The starting design is a 63-residue minibinder that lays its second helix across the strands and loops of a bacterial Lcl C-terminal domain-containing protein, with its first helix touching one edge of the site. All structures and binding effects described here are model predictions, and experiments might show otherwise.

Target sequence: MGSEKSRFLKRDDGTVYDSVTSVTWMANDSFLDLERDVSYSEAEDYVKETNKKKVGGYGDWRIPNIHEASSIFDKEKLNKDSKGGDIFLDSVFPPGAANCTWTSSTRGKEAQIMFYANGCPYWYQKDDKTISHAVRLVRRDN

Starting binder sequence: MSEEEEKMLEMLEKIKETLIELDKEVDKSEELDKATKAKLNQLIDELKLYTQEMKRAVEDFFQ

In silico complex, binder last:
Amino acid sequence: MGSEKSRFLKRDDGTVYDSVTSVTWMANDSFLDLERDVSYSEAEDYVKETNKKKVGGYGDWRIPNIHEASSIFDKEKLNKDSKGGDIFLDSVFPPGAANCTWTSSTRGKEAQIMFYANGCPYWYQKDDKTISHAVRLVRRDN
Amino acid sequence: MSEEEEKMLEMLEKIKETLIELDKEVDKSEELDKATKAKLNQLIDELKLYTQEMKRAVEDFFQ
Repeated sequence: MGSEKSRFLKRDDGTVYDSVTSVTWMANDSFLDLERDVSYSEAEDYVKETNKKKVGGYGDWRIPNIHEASSIFDKEKLNKDSKGGDIFLDSVFPPGAANCTWTSSTRGKEAQIMFYANGCPYWYQKDDKTISHAVRLVRRDN
Repeated sequence: MSEEEEKMLEMLEKIKETLIELDKEVDKSEELDKATKAKLNQLIDELKLYTQEMKRAVEDFFQ
């Protein structure tokens, strides 16, 4: 049965395939790549730049929706954020990432983040960087 | 906006500002070890998120 297969396949091109959701993630989030926090608009710029570079051979990277962002939270998997704080992501994702990701759930001047220290979504101001804001990009095969 | 709503939102903004200052004080401390700073920074981030959730709840209640 396929239930004991490794959920995540880390590739040598900096991508991670998730067999449970059938999406592909970047292994690094924007904090690991840029070494700085990003607002929502800066995350959108990061999407454009990532697509220009064709990371993993793909040009269709995007900000995850809230369900995709939630799906990689795993309270049984201890990882470390950029400040050494506990976050709960599989070790296939490198340590030192931000403790959250922006998502595509927006309303007015706010967007939802997924907070990986507790697995809960929160609404936050798009232009606010007072927590470790970053984005982990995702895409799906057609 | 009602006077009650304005007061609640002002208090939440002051709490957020205080948490930002606390985060700076934790970061610059020479007496706290790295592990303690990491735990405190995470808790402060969580509290900042709670203040934003409360701001939204206040705005929704007064809608």

In the middle of helix 2, binder Leu49 rests among target Ile113, Phe115, Tyr122, Tyr124 and Ile131, while binder Gln42 and Asp45 hydrogen-bond to target Asn99. The early part of this helix passes target Lys83 and Gly84, and its far end reaches target Arg107 and Glu110. Each trial mutates the best binder so far, called the parent.

The first trial combines p.Ala38Tyr and p.Glu53Leu in helix 2. Ala38 lies against target Gly84, and Glu53 contacts target Tyr122 and hydrogen-bonds to the backbone of Trp123. The pair is expected to reduce affinity and is dropped. The mutant cannot be placed reliably on the target; crowding at position 38 or a lost hydrogen bond at 53 could be responsible.

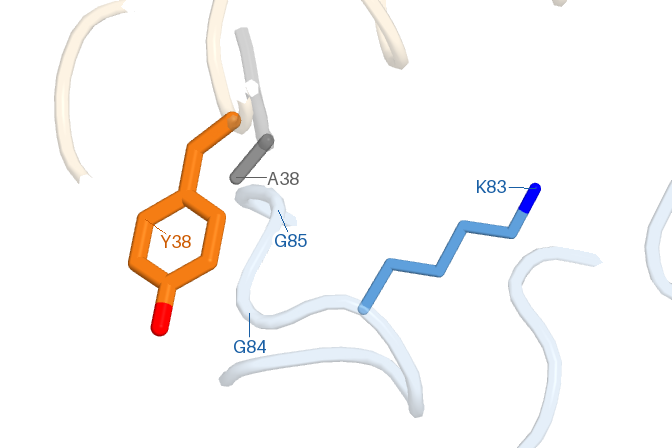
The p.Ala38Tyr site beside target Lys83, Gly84 and Gly85, with the old side chain gray, the new one orange and target residues blue, as in all close-ups. Throughout, dashed lines are the polar contacts of just the one model drawn; the text follows the consensus of the predictions, so the two can differ.

The second trial pairs p.Asp27Asn in helix 1 with p.Arg56Gln in helix 2. Asp27 grazes target Lys83, while Arg56 forms a salt bridge with target Glu110 near the like-charged Arg107. Predicted affinity is essentially unchanged, and the parent stays. Asn27 makes no lasting contact, Gln56 only brushes its neighbours, and binder Gln42 gains a hydrogen bond to target Asp81. Removing an attraction and a repulsion together may roughly cancel.

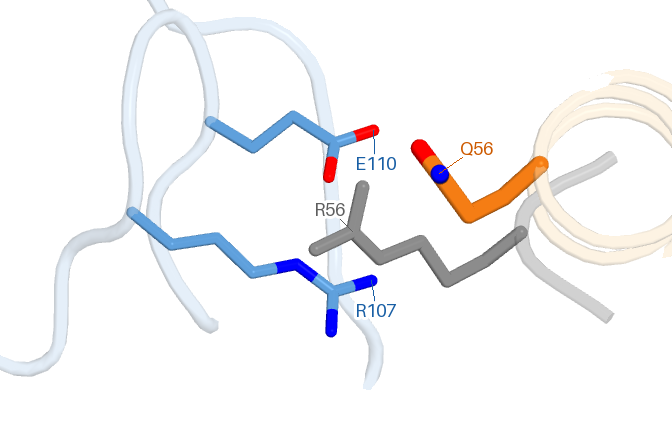
The p.Arg56Gln site with target Arg107 and Glu110.

Next, p.Ala38Gly removes the methyl group that rests on target Gly84. The result is a predicted gain, and this design becomes the parent. Gly38 only skims the target stretch from Lys83 to Gly85. Glycine usually costs helix stability, but opposite a surface made largely of backbone, the absence of a side chain may let the helix settle more comfortably.

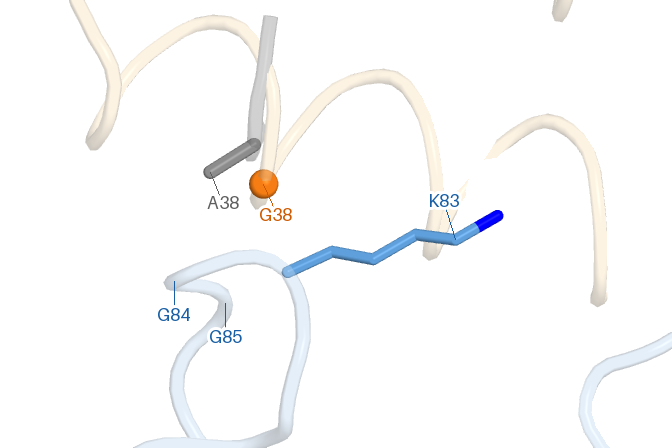
The p.Ala38Gly site facing target Lys83, Gly84 and Gly85.

In helix 1, p.Lys16Tyr replaces a lysine that forms a salt bridge with target Asp128 and leans on Thr130. The mutation is expected to reduce affinity. Tyr16 hydrogen-bonds to target Tyr124, Asp128 and Thr130, but these neutral bonds apparently do not make up for the charge pair.

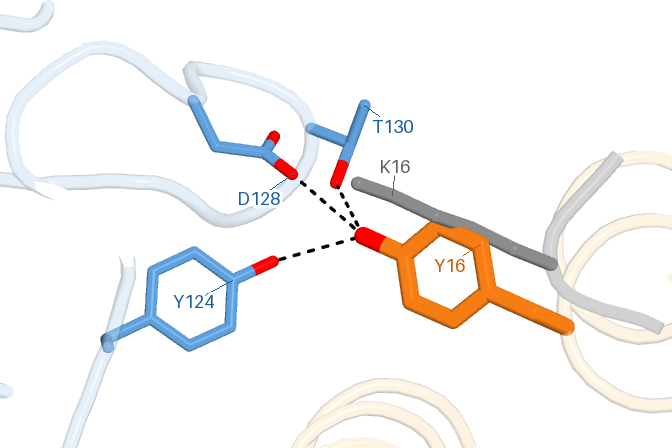
The p.Lys16Tyr site with target Tyr124, Asp128 and Thr130.

The mutation p.Asp45Ser shortens a helix 2 residue that bonds to target Asn99 and sits against Phe115 and Ile131. A predicted loss follows. Ser45 keeps the Asn99 and Phe115 contacts, but neither it nor binder Leu49 reaches target Ile131. Despite new contacts from helix 1, binder Glu46 and Lys48 also lose hydrogen bonds, suggesting that aspartate helps seat this whole stretch of helix.

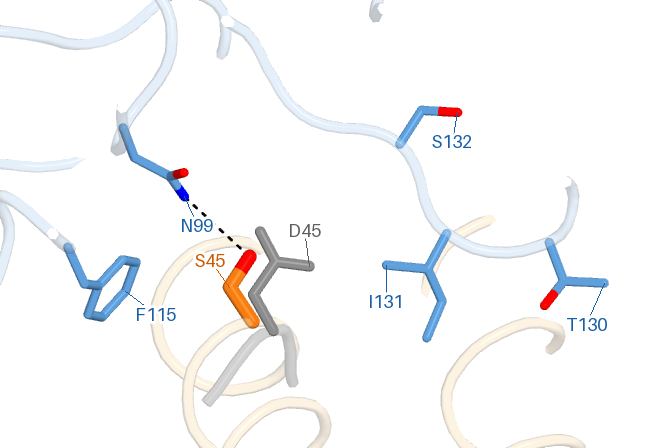
The p.Asp45Ser site among target Asn99, Phe115, Thr130 and Ile131.

The sixth trial introduces p.Gly38Leu and p.Gln52Leu. Gly38 lies lightly against target Lys83 to Gly85, and Gln52 bonds to target Glu110 while resting on Tyr124. Together they bring a large predicted loss, with no dependable binding arrangement. Bulk at position 38 is a plausible cause, given the benefit of glycine there, but the two effects cannot be separated.

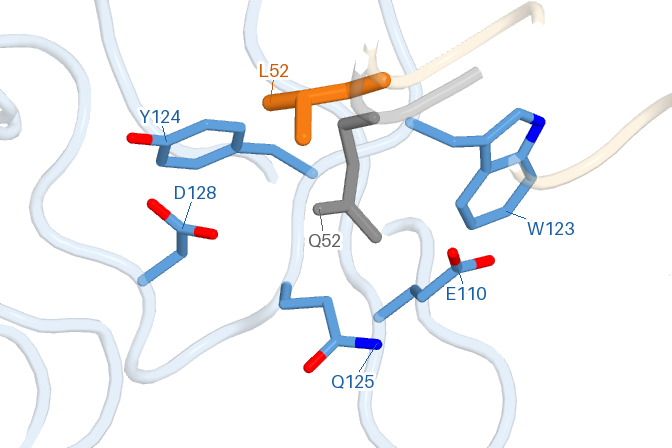
The p.Gln52Leu site with target Glu110, Trp123, Tyr124 and Gln125.

With p.Glu46Asp, a helix 2 side chain that touches target Phe115 and hydrogen-bonds to Asn118 keeps its charge but loses a methylene group. This is expected to reduce affinity sharply. No well-defined complex emerges, so contacts cannot explain the result, although shorter reach and the poorer helix propensity of aspartate are both candidates.

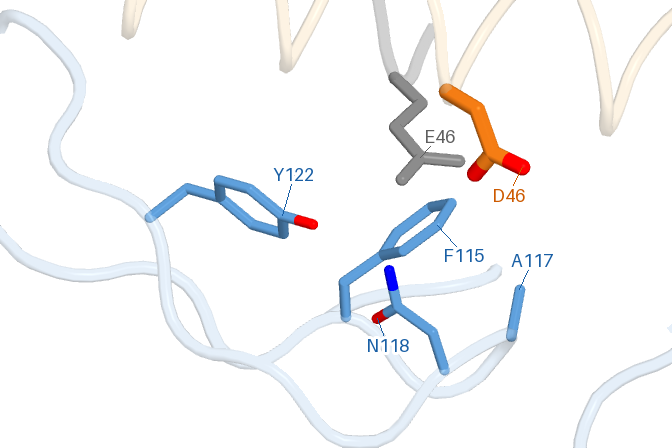
The p.Glu46Asp site near target Phe115, Ala117, Asn118 and Tyr122.

Returning to helix 1, p.Lys16Gly removes the side chain that meets target Asp128 and Thr130. Predicted affinity falls. Gly16 has no persistent contact with the target. Since both tyrosine and glycine fall short here, a positive charge within reach of target Asp128 is probably what matters.

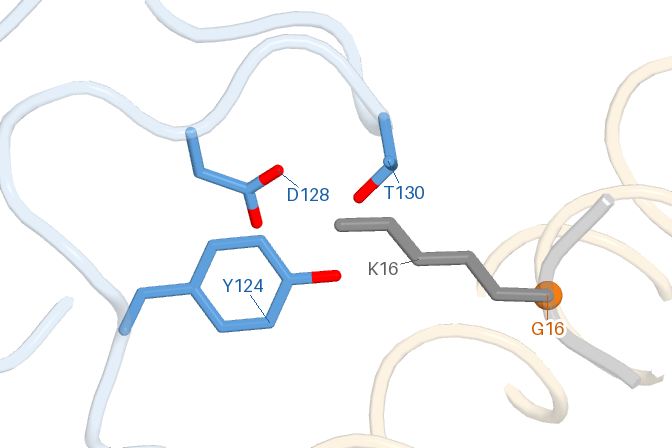
The p.Lys16Gly site with target Tyr124, Asp128 and Thr130.

The ninth trial makes p.Arg56Trp. In the parent, this arginine pairs with target Glu110 and lies against Arg107 and Trp123. The outcome is a predicted loss. Trp56 makes only glancing contact with target Arg107 and Glu110, so the rigid ring seems to surrender the salt bridge without adding useful packing. Glutamine was tolerated in an earlier pair, so shape may count as well as charge.

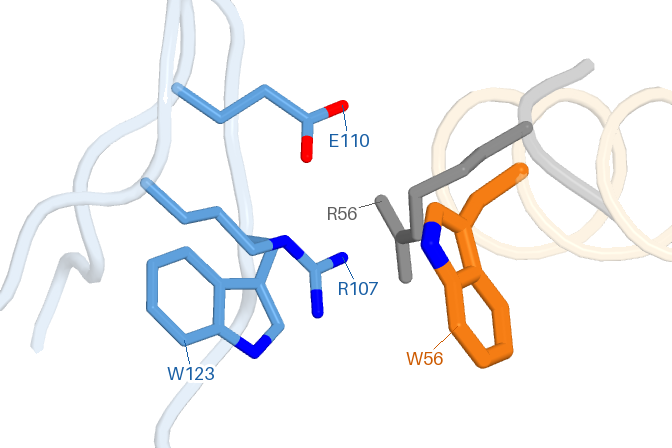
The p.Arg56Trp site beside target Arg107, Glu110 and Trp123.

The mutation p.Asn41Asp puts a negative charge on a helix 2 residue that rests against target Lys83. It is expected to reduce affinity. Asp41 still touches that lysine but forms no salt bridge. The contacts leave the loss unexplained, though partly burying an unpaired charge could be costly.

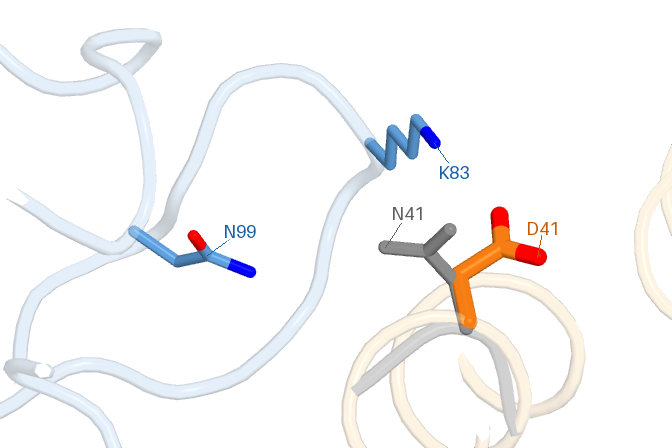
The p.Asn41Asp site with target Lys83 and Asn99.

One position along, p.Gln42Asn shortens an amide that hydrogen-bonds to target Asp81 and the Asp86 backbone and contacts Gly85 and Ala117. The change is expected to enhance affinity, and it joins Gly38 in the parent. Asn42 retains the Asp86 and Ala117 contacts and bonds to target Asn99. The shorter amide may fit this polar niche with less flexibility to lose on binding.

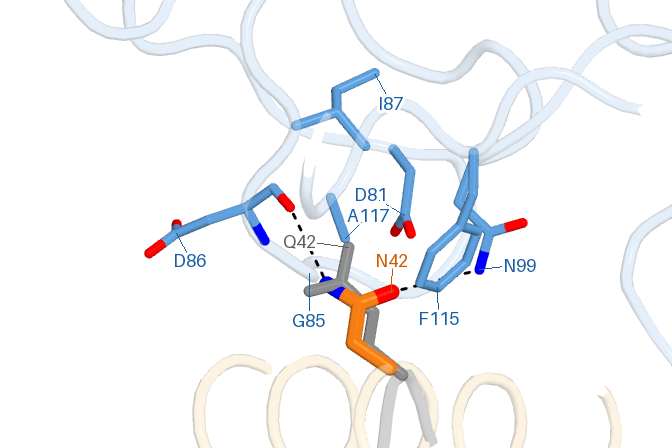
The p.Gln42Asn site among target Asp81, Gly85, Asp86, Asn99 and Ala117.

In the twelfth trial, p.Lys37Met neutralizes a helix 2 residue that scarcely reaches target Lys83. A loss of affinity is predicted. Met37 is just as peripheral, and the contacts offer no explanation.

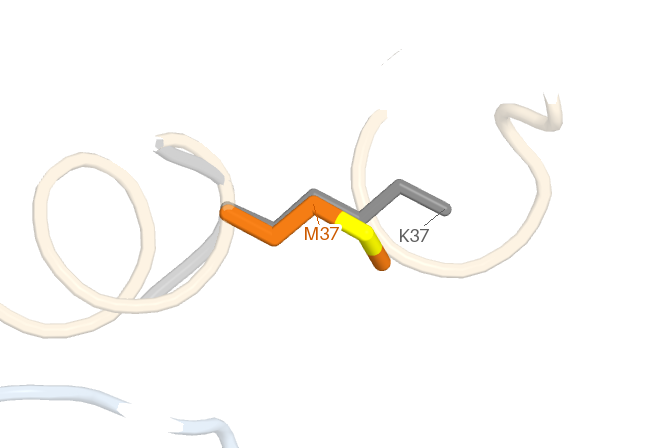
The p.Lys37Met site, with no target residue near enough to be drawn.

The next trial combines p.Leu49Tyr and p.Glu53Tyr. Leu49 occupies the hydrophobic patch of target Ile113, Phe115, Tyr122, Tyr124 and Ile131, and Glu53 touches target Tyr122. The pair gives a large predicted gain, and both mutations pass into the parent. Tyr49 keeps the leucine's packing partners and adds a hydrogen bond to target His133, whereas Tyr53 has no stable contact. Elsewhere, binder Asn41 gains a bond to target Lys83, and binder Glu46 leaves target Phe115. A ring that fills the patch and offers a hydroxyl to histidine makes Tyr49 the likelier contributor, though neither mutation is tested alone.

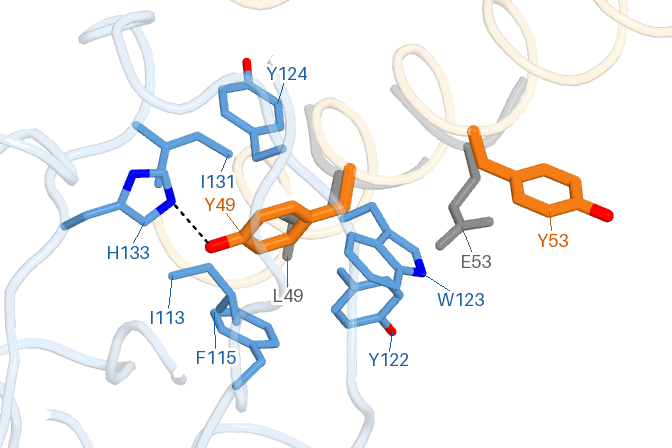
The p.Leu49Tyr and p.Glu53Tyr sites with target Ile113, Phe115, Tyr122, Tyr124, Ile131 and His133.

On this parent, p.Asp45Trp places a large ring where aspartate meets target Asn99, Phe115 and Ile131. The predicted loss is large. Trp45 contacts target Cys100, Ile113, Phe115 and Tyr122 and bonds to His133, but the Asn99 bond disappears, as does the bond from binder Lys48 to the target Thr130 backbone. The ring probably intrudes on the patch that binder Tyr49 already fills and shifts the helix, showing that more contact need not mean a better fit.

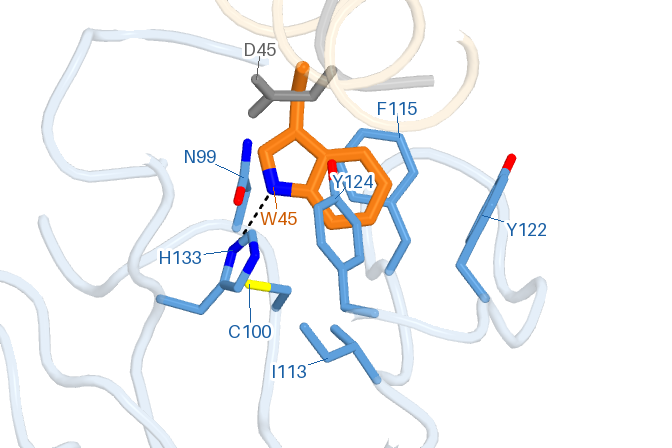
The p.Asp45Trp site among target Asn99, Cys100, Ile113, Phe115, Tyr122 and His133.

The fifteenth trial joins p.Ile20Ser in helix 1 with p.Gln52Leu. Ile20 leans on target Thr130, and Gln52 engages target Glu110 and Tyr124. The combination is expected to reduce affinity. Ser20 hardly reaches the threonine, and Leu52 stays on the tyrosine but cannot bond to the glutamate; either change could account for the loss. Because Leu52 still permits a defined complex here, suspicion in the sixth trial falls more heavily on Leu38.

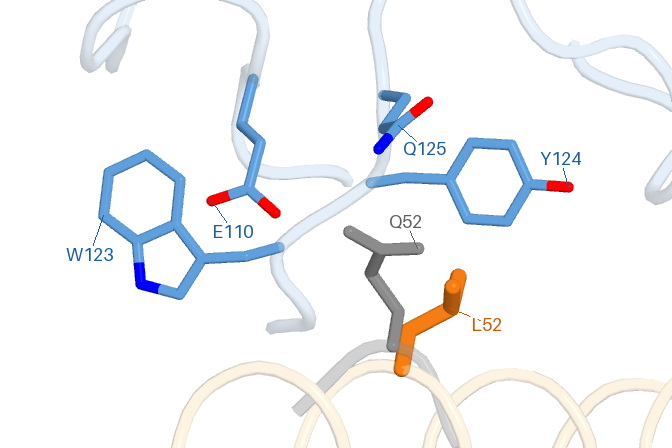
The p.Gln52Leu site beside target Glu110, Trp123, Tyr124 and Gln125.

Early in helix 2, p.Lys34Arg exchanges one positive residue for another at a position lying on target Lys83 and Gly84. Predicted affinity holds about level, so lysine is retained. Arg34 keeps both contacts and adds a hydrogen bond to the backbone of target Ser82, which at the rim may be worth little more than a bond to water.

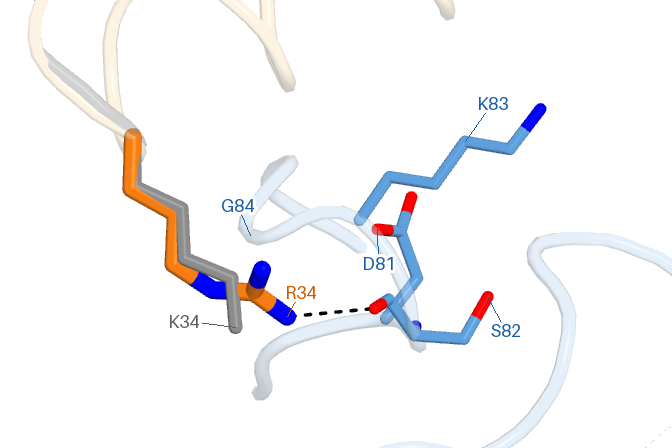
The p.Lys34Arg site with target Asp81, Ser82, Lys83 and Gly84.

The mutation p.Tyr49Ile substitutes a branched aliphatic side chain for the ring that spans the hydrophobic patch and bonds to target His133. It is expected to reduce affinity greatly. Ile49 loses target Ile113 and His133, and binder Asn41, Tyr50 and Gln52 each give up an interaction, although binder Tyr53 now meets target Tyr122 and Trp123. This supports the inference that the reach and hydroxyl of Tyr49 anchor the interface.

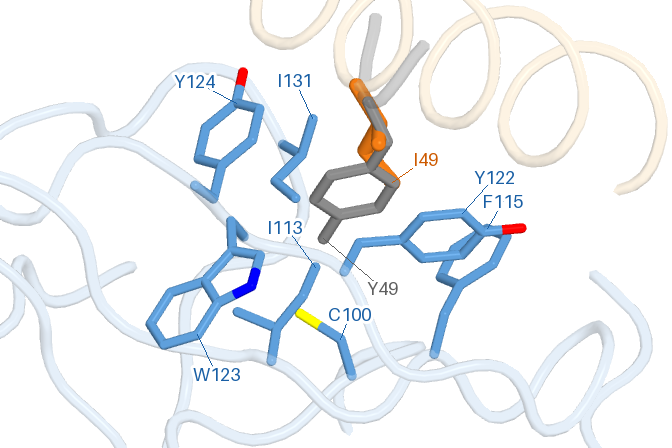
The p.Tyr49Ile site among target Ile113, Phe115, Tyr122, Tyr124 and Ile131.

The best design overall comes from the thirteenth trial and carries p.Ala38Gly, p.Gln42Asn, p.Leu49Tyr and p.Glu53Tyr. Its interface is modelled with confidence, and it shows a large predicted gain over the start.

Final binder sequence: MSEEEEKMLEMLEKIKETLIELDKEVDKSEELDKATKGKLNNLIDELKYYTQYMKRAVEDFFQ

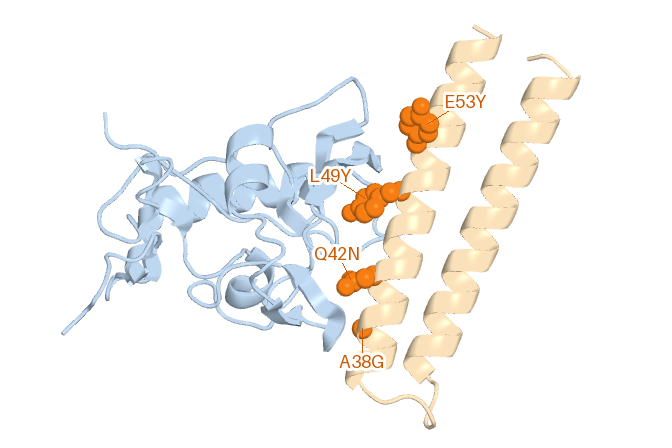
The whole final complex, with the target pale blue, the binder pale orange and the side chains that differ from the start as orange spheres.

For this target, the predictions favor a helix centred on tyrosine at binder position 49, filling the hydrophobic patch and reaching target His133. Short polar side chains support it, with binder Asn42 bonding to target Asp81, Asp86 and Asn99, and binder Asp45 also bonding to target Asn99. Glycine is preferred at position 38, glutamate over aspartate at 46, and a neutral amide at 41. At the edges, the predictions favor keeping binder Lys16 opposite target Asp128 and, less certainly, binder Ile20 on target Thr130 and binder Gln52 and Arg56 near target Glu110. They argue against isoleucine at 49, against either shrinking or enlarging Asp45, against removing the lysine at 16 or 37, and probably against any bulky residue at 38.